Biochemist: The target is glutaredoxin from Actinomycetes: MDHQVLLLTRAGCGLCATAAATLDALAAELGMRWESVDVDIAAEGGQPALRAEYGDRLPVVLLDGVEHSYWEVDEAQLRKDLS

The starting antibody Fv, numbered sequentially along each chain, is: VH: EVQLVESGGGLVQPGGSLRLSCAASGFTFIGATLNWVRQAPGKGLEWVGEIRSKTQGGTTHYAESVKGRFTISRDDSKNSLYLQMNSLKTEDTAVYYCARSEPNVDRRFRLSVALDPWGQGTTVTVSS VL: DIVMTQTPLSLSVTPGQPASISCKSSQSLLPEIPLPSFNWVLQKPGQSPQRLIYEYSKLESGVPDRFSGSGSGTDFTLKISRVEAEDVGVYYCMQALTLPTFGQGTKLEIK

Computed backbone of the complex, before any changes:
């Protein structure tokens, strides 16, 4: 079953860079696709909902639109949920 | 206003090389995934490849028909996307479009991706 | 790769009559919910492609409400309730859940 993995980020966020690197490595290993959205860019582009909901605890990983983790990637749980 | 403008098309012989450019404005380029799509004369649209944002590792993916011959790159300081085409074949004759992957979220925070906007296209003709 | 199959490939319609274009994906774009990464693109004669419908059913700004999109899983439909001369062109379905793929296109002409 295919899943959507979405990382919510903000510019200049060190934890966001670490989370992105983790997801990039997982994507290479598992052959999965993931997406990234900067919540400030999205809000400036007329889509403020992600910043309103998640902007206080970035980075956030959403799996199929549902919060899976924040501040870091829960790699063990994500591997289990993607299988 | 969001715009994409392609350039660099022309006539080239089989086996030749050509580099296309796409200049972007009106959006935050560094955060976007960019695509090349082509259309052979009288034919439908064919996705050529993508380059992801720096956050996503700047990763590229290609259609099988061009893998190993085409290279997509970006220069975020110039808001520019490039397509280096090597070992060109007559089958590569097409109008080449650049297009932005536009993310949108629904009320359940599921991501939707579409191609918007599209550029006007630049024509590549590969002929002896 | 997800294969997108359009029917018909060509459609000739009397002005004022309805039109319907079908697109089928080779796999579900989401198992239980219509996938929002399904889109319709219109290429009018002599123009570049333009987004017409995104999230399978949402009209791009400026698109008349005589256009509608619907679908689920693998089966998607574009409808025009009353075809007008300005609607001529080639309609492509596409998905961007994975690496983007397009249908073959449906050429709409006025009879």

Structural biologist: Every structure and binding effect here is computed, not measured.

Biochemist: What does VH R110L do?

Structural biologist: It gives a much poorer predicted binder. The arginine only grazes target Q4, D64 and G65, yet with leucine the antibody cannot be placed reliably. Such light contacts don't explain the drop.

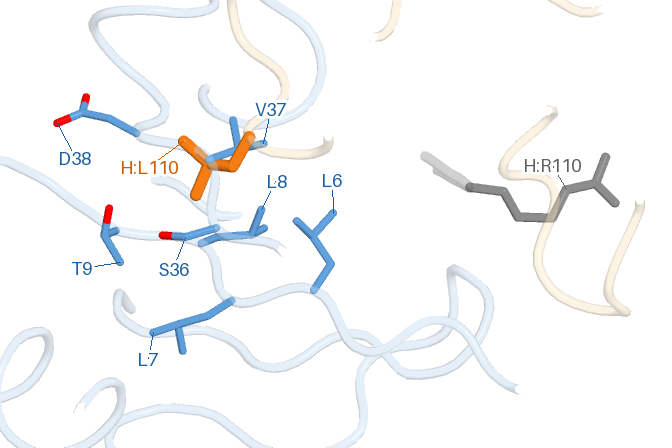
VH R110L overlaid on the earlier pose near target L6–T9 and S36–D38, with the old side chain gray, the new orange and the target blue. Only one of the repeated predictions is pictured each time, with dashes for its possible hydrogen bonds; a bond that most other predictions lack is treated as absent in the text.

Biochemist: And VH Q56P, in CDR-H2?

Structural biologist: Predicted binding is about the same, so the starting design remains the current lead. Proline still lies against target W34 and S36 but lacks glutamine's hydrogen bond to the W34 backbone. The pose shifts, and VH R52 trades its salt bridge with target E35 for one with D24.

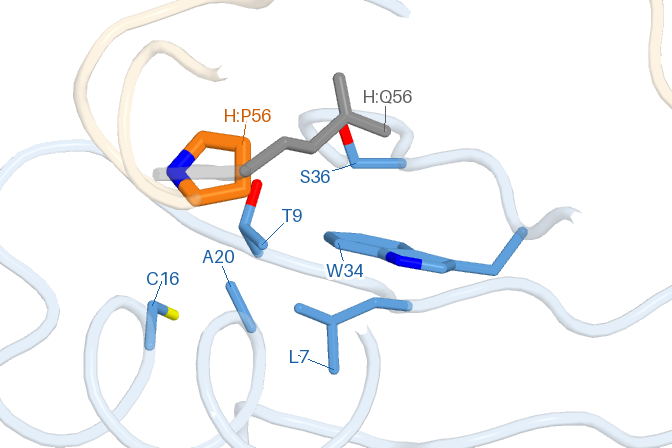
VH Q56P near target W34 and S36, with the old binder overlaid on the new pose.

Biochemist: What about VH P103Q with VL P31L?

Structural biologist: That is a predicted gain, and it becomes the current lead. In CDR-H3, glutamine exchanges proline's packing against target V37 for a hydrogen bond to the strand backbone at S36. In CDR-L1, leucine meets target Q4 instead of M1. Either mutation could be responsible.

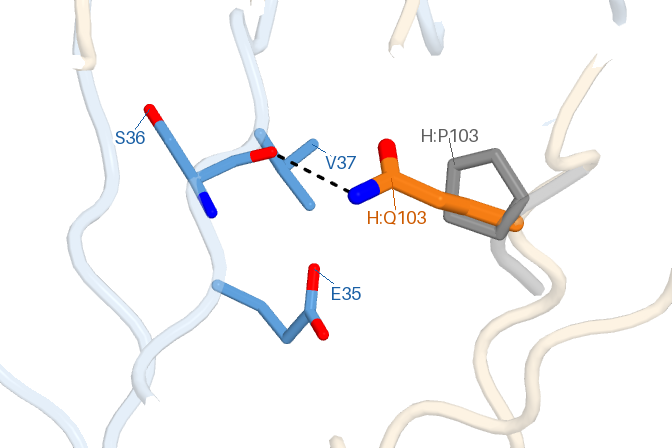
VH P103Q beside target E35, S36 and V37.

Biochemist: Building on that, VH N104I and F109G?

Structural biologist: The modelled interaction gets weaker. VH position 104 skims target Q47 either way. VH F109 nestles among target A49, L50, E53, Y54 and G65, and glycine probably leaves that largely helical patch unfilled.

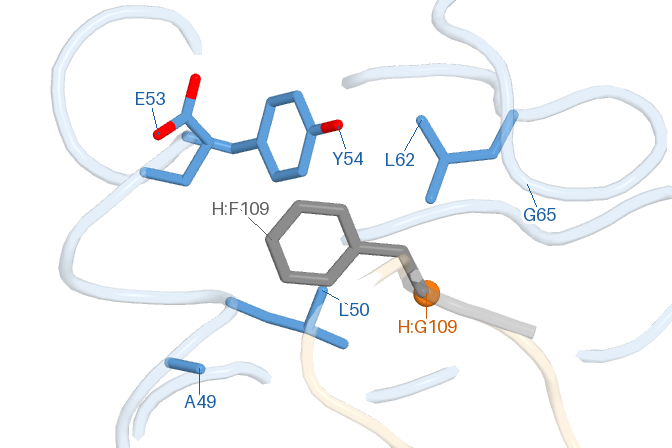
VH F109G with target A49, L50, E53 and Y54.

Biochemist: How do VH R52K and R107E fare with VL L99Y?

Structural biologist: They bring a predicted loss. Lysine keeps the salt bridge to target E35 but drops the hydrogen bond to the W34 backbone, and VH E50 loses its bridge to target R33. Those losses may matter, since the other mutated positions have little or no contact.

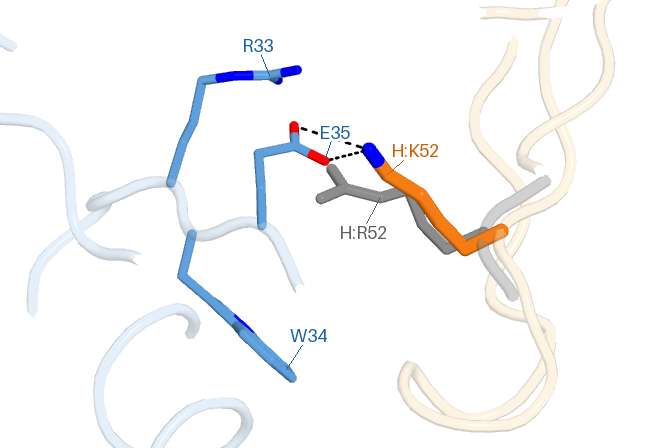
VH R52K beside target R33, W34 and E35.

Biochemist: And VL S37Y, in CDR-L1?

Structural biologist: This candidate is a poorer predicted binder. Serine has no lasting contact, whereas tyrosine hydrogen-bonds to target Q4, and VH L111 picks up target V37. The added contacts leave the decline unexplained.

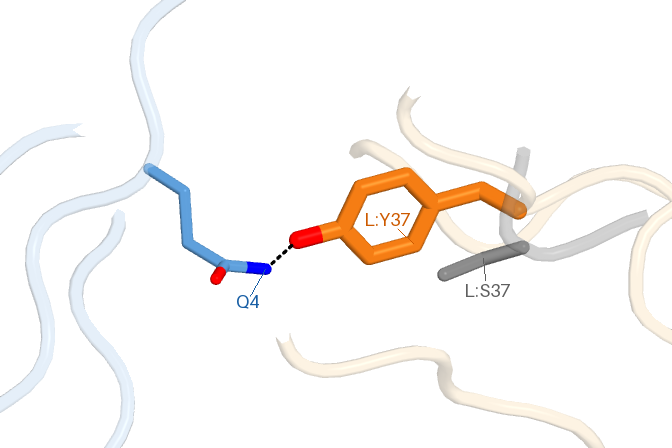
VL S37Y beside target Q4.

Biochemist: What happens with VH V105I?

Structural biologist: The modelled interaction is essentially unchanged, and valine stays. Both residues hydrogen-bond through their backbone to target Q47 and rest against L50. Isoleucine's extra packing against Q47 seems to add little.

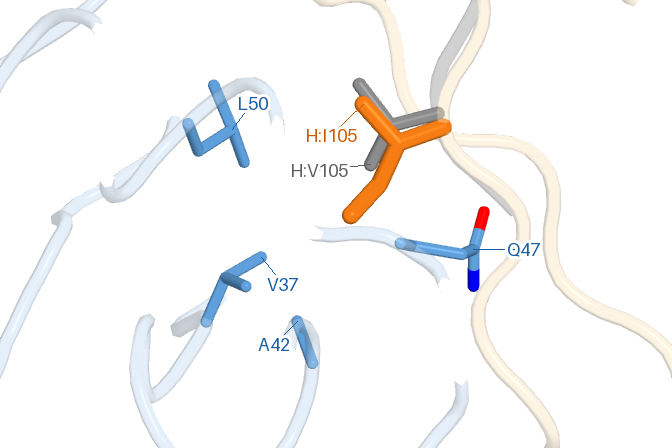
VH V105I near target Q47 and L50.

Biochemist: What of VH Q103E, R110L and L111N together?

Structural biologist: The predicted loss is large, with no dependable pose. In the current lead, VH Q103 bonds to target S36 and Q47, VH R110 touches target D64, and VH L111 lies against target E35 while its backbone bonds to Q4. The mutations' effects can't be separated.

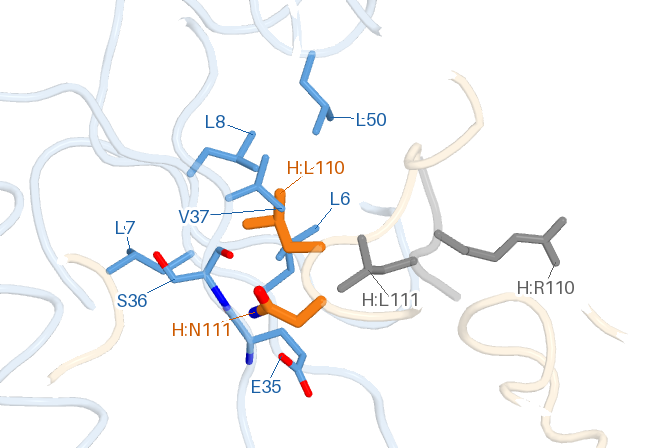
VH R110L and L111N overlaid on the earlier pose near target L6, E35 and V37.

Biochemist: And VH F109G and R110L with VL P34D?

Structural biologist: The modelled interaction weakens. Glycine again gives up the ring's packing, while leucine touches target G65 as well as D64. VL position 34 makes no stable contact either way. VH Q103 also loses its backbone bond to target Q47, which may contribute.

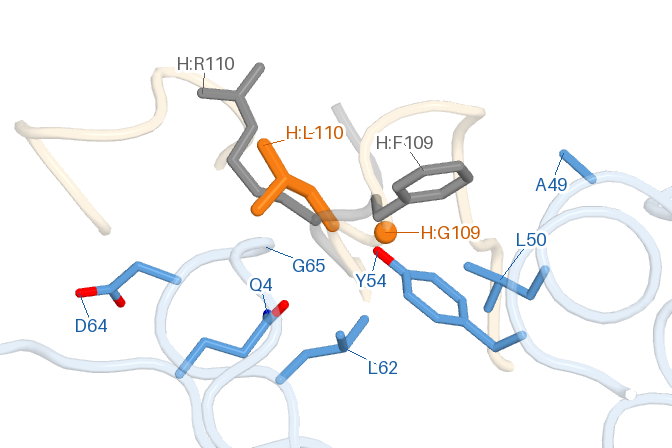
VH F109G and R110L with target L50, Y54, D64 and G65.

Biochemist: How about VH Q103L and R110Y with VL L99W?

Structural biologist: That makes a poorer predicted binder. Leucine packs against target E35 and V37, but its side chain cannot hydrogen-bond to the S36 backbone, a possible cost. Tyrosine covers target D64 and G65, and tryptophan, like the leucine it replaces, only brushes R33.

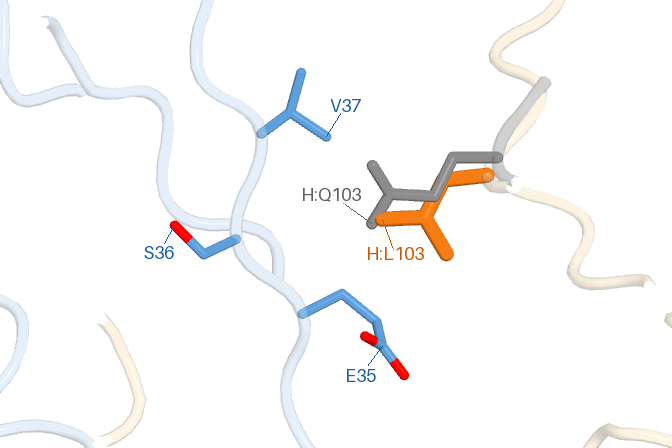
VH Q103L beside target E35, S36 and V37.

Biochemist: What does VH F109I do alone?

Structural biologist: The modelled interaction gets far weaker, and no convincing complex emerges. Hydrophobicity alone appears insufficient: the patch around target L50 and Y54 probably suits a flat ring better than a shorter, branched side chain.

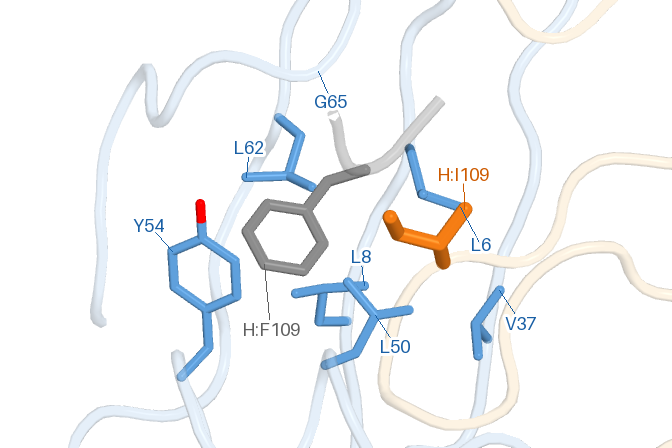
VH F109I overlaid on the earlier pose near target L50, Y54 and L62.

Biochemist: And next door, VH R108P?

Structural biologist: It causes a large predicted loss and leaves the pose uncertain. Arginine hardly reaches target G65, so the cause may be indirect, with proline restricting the CDR-H3 backbone beside VH F109.

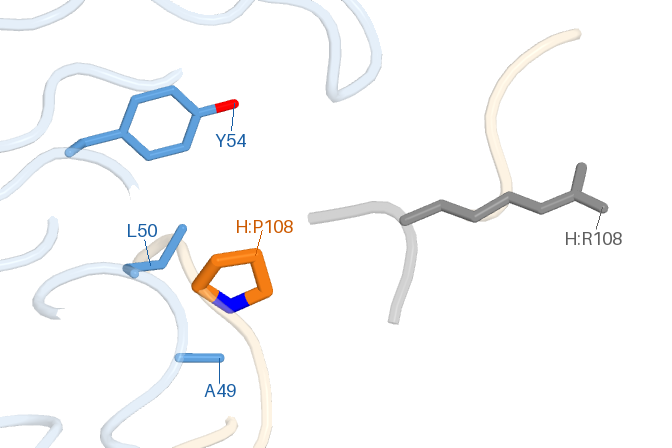
VH R108P overlaid on the earlier pose near target A49, L50 and Y54.

Biochemist: What about VH T55I, in CDR-H2?

Structural biologist: This is a better predicted binder and becomes the current lead. Threonine touches target T9 on a strand, whereas isoleucine reaches A17 and A20 on a helix. Their methyl groups plausibly favor its larger, nonpolar side chain.

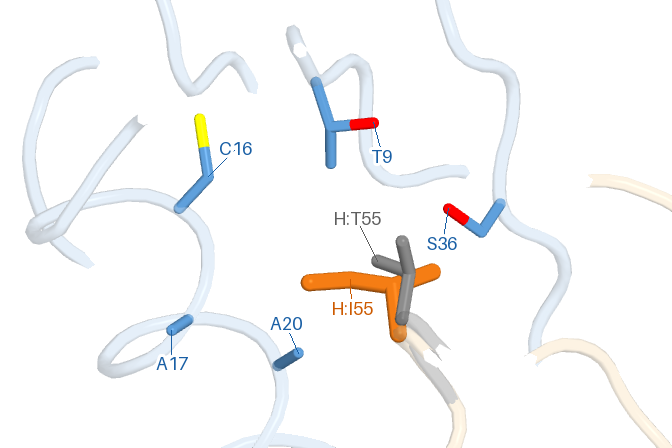
VH T55I with target T9, A17 and A20.

Biochemist: From there, VH G31F, R52K and F109S?

Structural biologist: The candidate is a far poorer predicted binder, without a trustworthy pose. VH G31 scarcely meets target I41, but VH R52 bonds to target W34 and E35, and VH F109 covers the helical patch. Replacing those two is the likelier cause, though none is isolated.

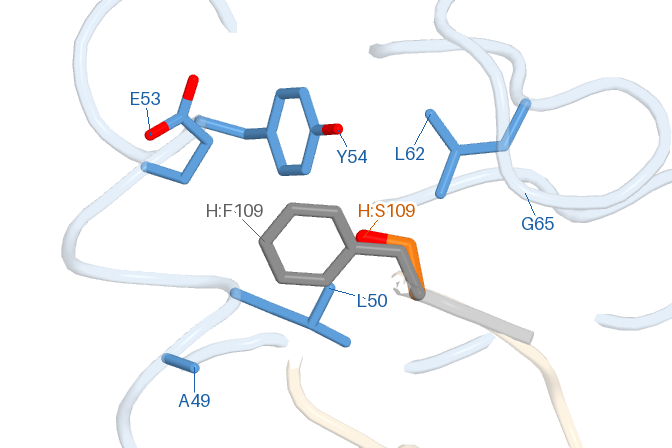
VH F109S with target A49, L50, E53 and Y54.

Biochemist: And VH S53N with F109N?

Structural biologist: Together they give a predicted loss. VH N53 hydrogen-bonds to target S36, where serine has no regular contact. VH N109 bonds to target Y54 and still touches L50 and G65, but loses packing against A49 and E53. The new bonds apparently cannot replace the ring.

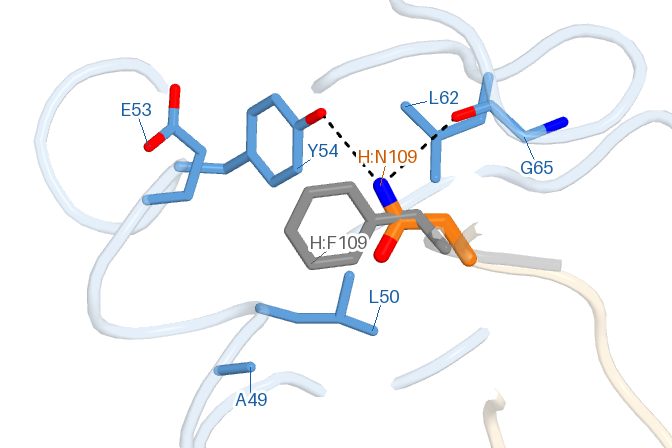
VH F109N with target L50, Y54 and G65.

Biochemist: What follows from VH E50D and R110I with VL S28N?

Structural biologist: The modelled interaction becomes much weaker, and the antibody shifts. The shorter aspartate loses the salt bridge to target R33. VH position 110 moves from target D64 and G65 to Q4, L6, E35 and V37, while VL position 28 remains unengaged. The lost bridge and the rearrangement may both contribute.

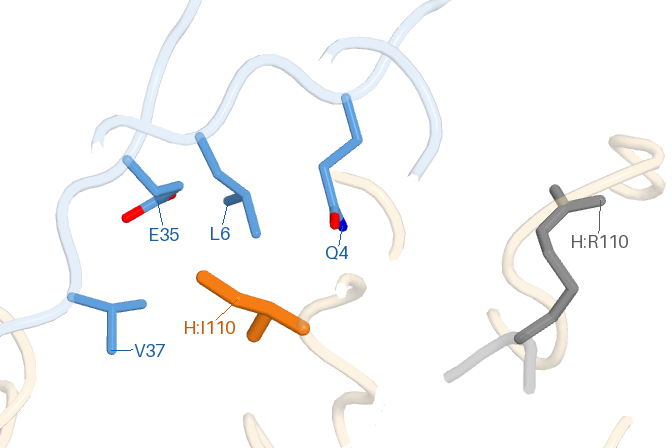
VH R110I near target Q4, L6, E35 and V37, with the old binder overlaid on the new pose.

Biochemist: How about VH G57S, G58Y and R110L?

Structural biologist: The modelled interaction gets stronger, and all three enter the current lead. Serine hydrogen-bonds to target D24, which glycine only grazes. Tyrosine has no persistent contact, and leucine keeps target D64 but loses G65. VH I55 also exchanges target A17 for C16. The serine bond may help, but it isn't isolated, and the contacts don't explain why VH R110L is tolerated here yet costly alone in the starting design.

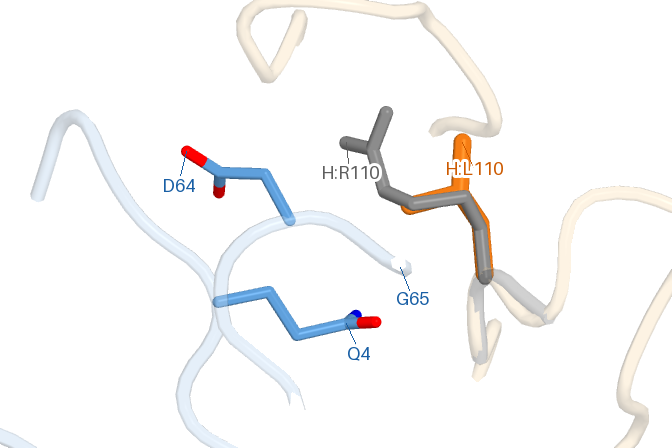
VH R110L with target Q4, D64 and G65.

Biochemist: And VL P36T?

Structural biologist: That is a large predicted loss, so proline stays. Neither residue holds a contact with the target. Proline may help shape CDR-L1, but that is an inference.

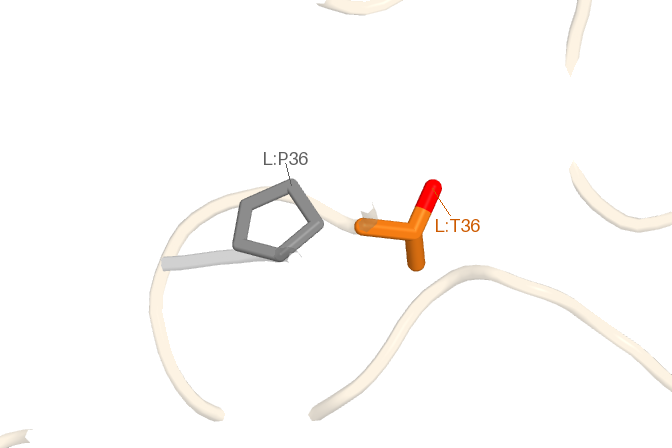
VL P36T, with no target residue near enough to draw.

Biochemist: Which candidate comes out best overall?

Structural biologist: The one carrying VH T55I, G57S, G58Y, P103Q and R110L with VL P31L. It is a far better predicted binder than the start, with a confidently modelled interface: VH: EVQLVESGGGLVQPGGSLRLSCAASGFTFIGATLNWVRQAPGKGLEWVGEIRSKIQSYTTHYAESVKGRFTISRDDSKNSLYLQMNSLKTEDTAVYYCARSEQNVDRRFLLSVALDPWGQGTTVTVSS VL: DIVMTQTPLSLSVTPGQPASISCKSSQSLLLEIPLPSFNWVLQKPGQSPQRLIYEYSKLESGVPDRFSGSGSGTDFTLKISRVEAEDVGVYYCMQALTLPTFGQGTKLEIK

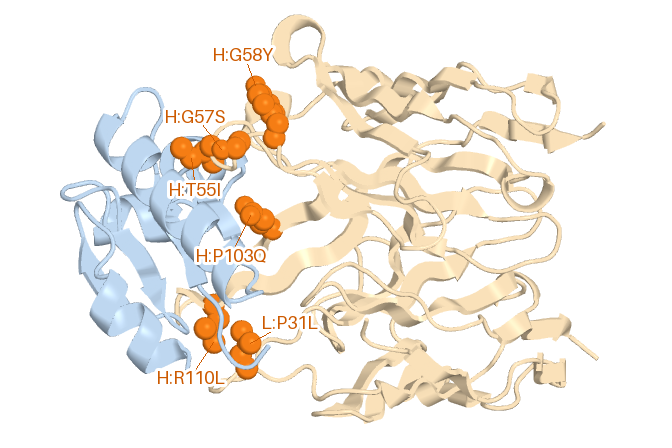
The whole final complex, with the target pale blue, the binder pale orange and side chains differing from the start as orange spheres.

Biochemist: So what does this target want from a binder?

Structural biologist: The predictions favor phenylalanine at VH 109 against target L50 and Y54, and nonpolar isoleucine at VH 55 against the helix bearing target A20. Along the target's R33–S36 stretch they favor charged and hydrogen-bonding partners: VH E50 for R33, VH R52 for W34 and E35, and VH Q103 for S36. The backbones of VH V105 and L111 hold target Q47 and Q4. VH S57 offers a hydroxyl to target D24 and VL L31 covers the target's N-terminus, though these, like VH Q103, bring predicted gains only in combinations that leave individual credit open.

The predictions argue against replacing VH F109, putting proline at VH 108 or removing it from VL 36, and, less certainly, shortening VH E50 or R52. Leucine at VH 110 depends on context, and an extra hydrogen bond alone does not ensure a better predicted binder.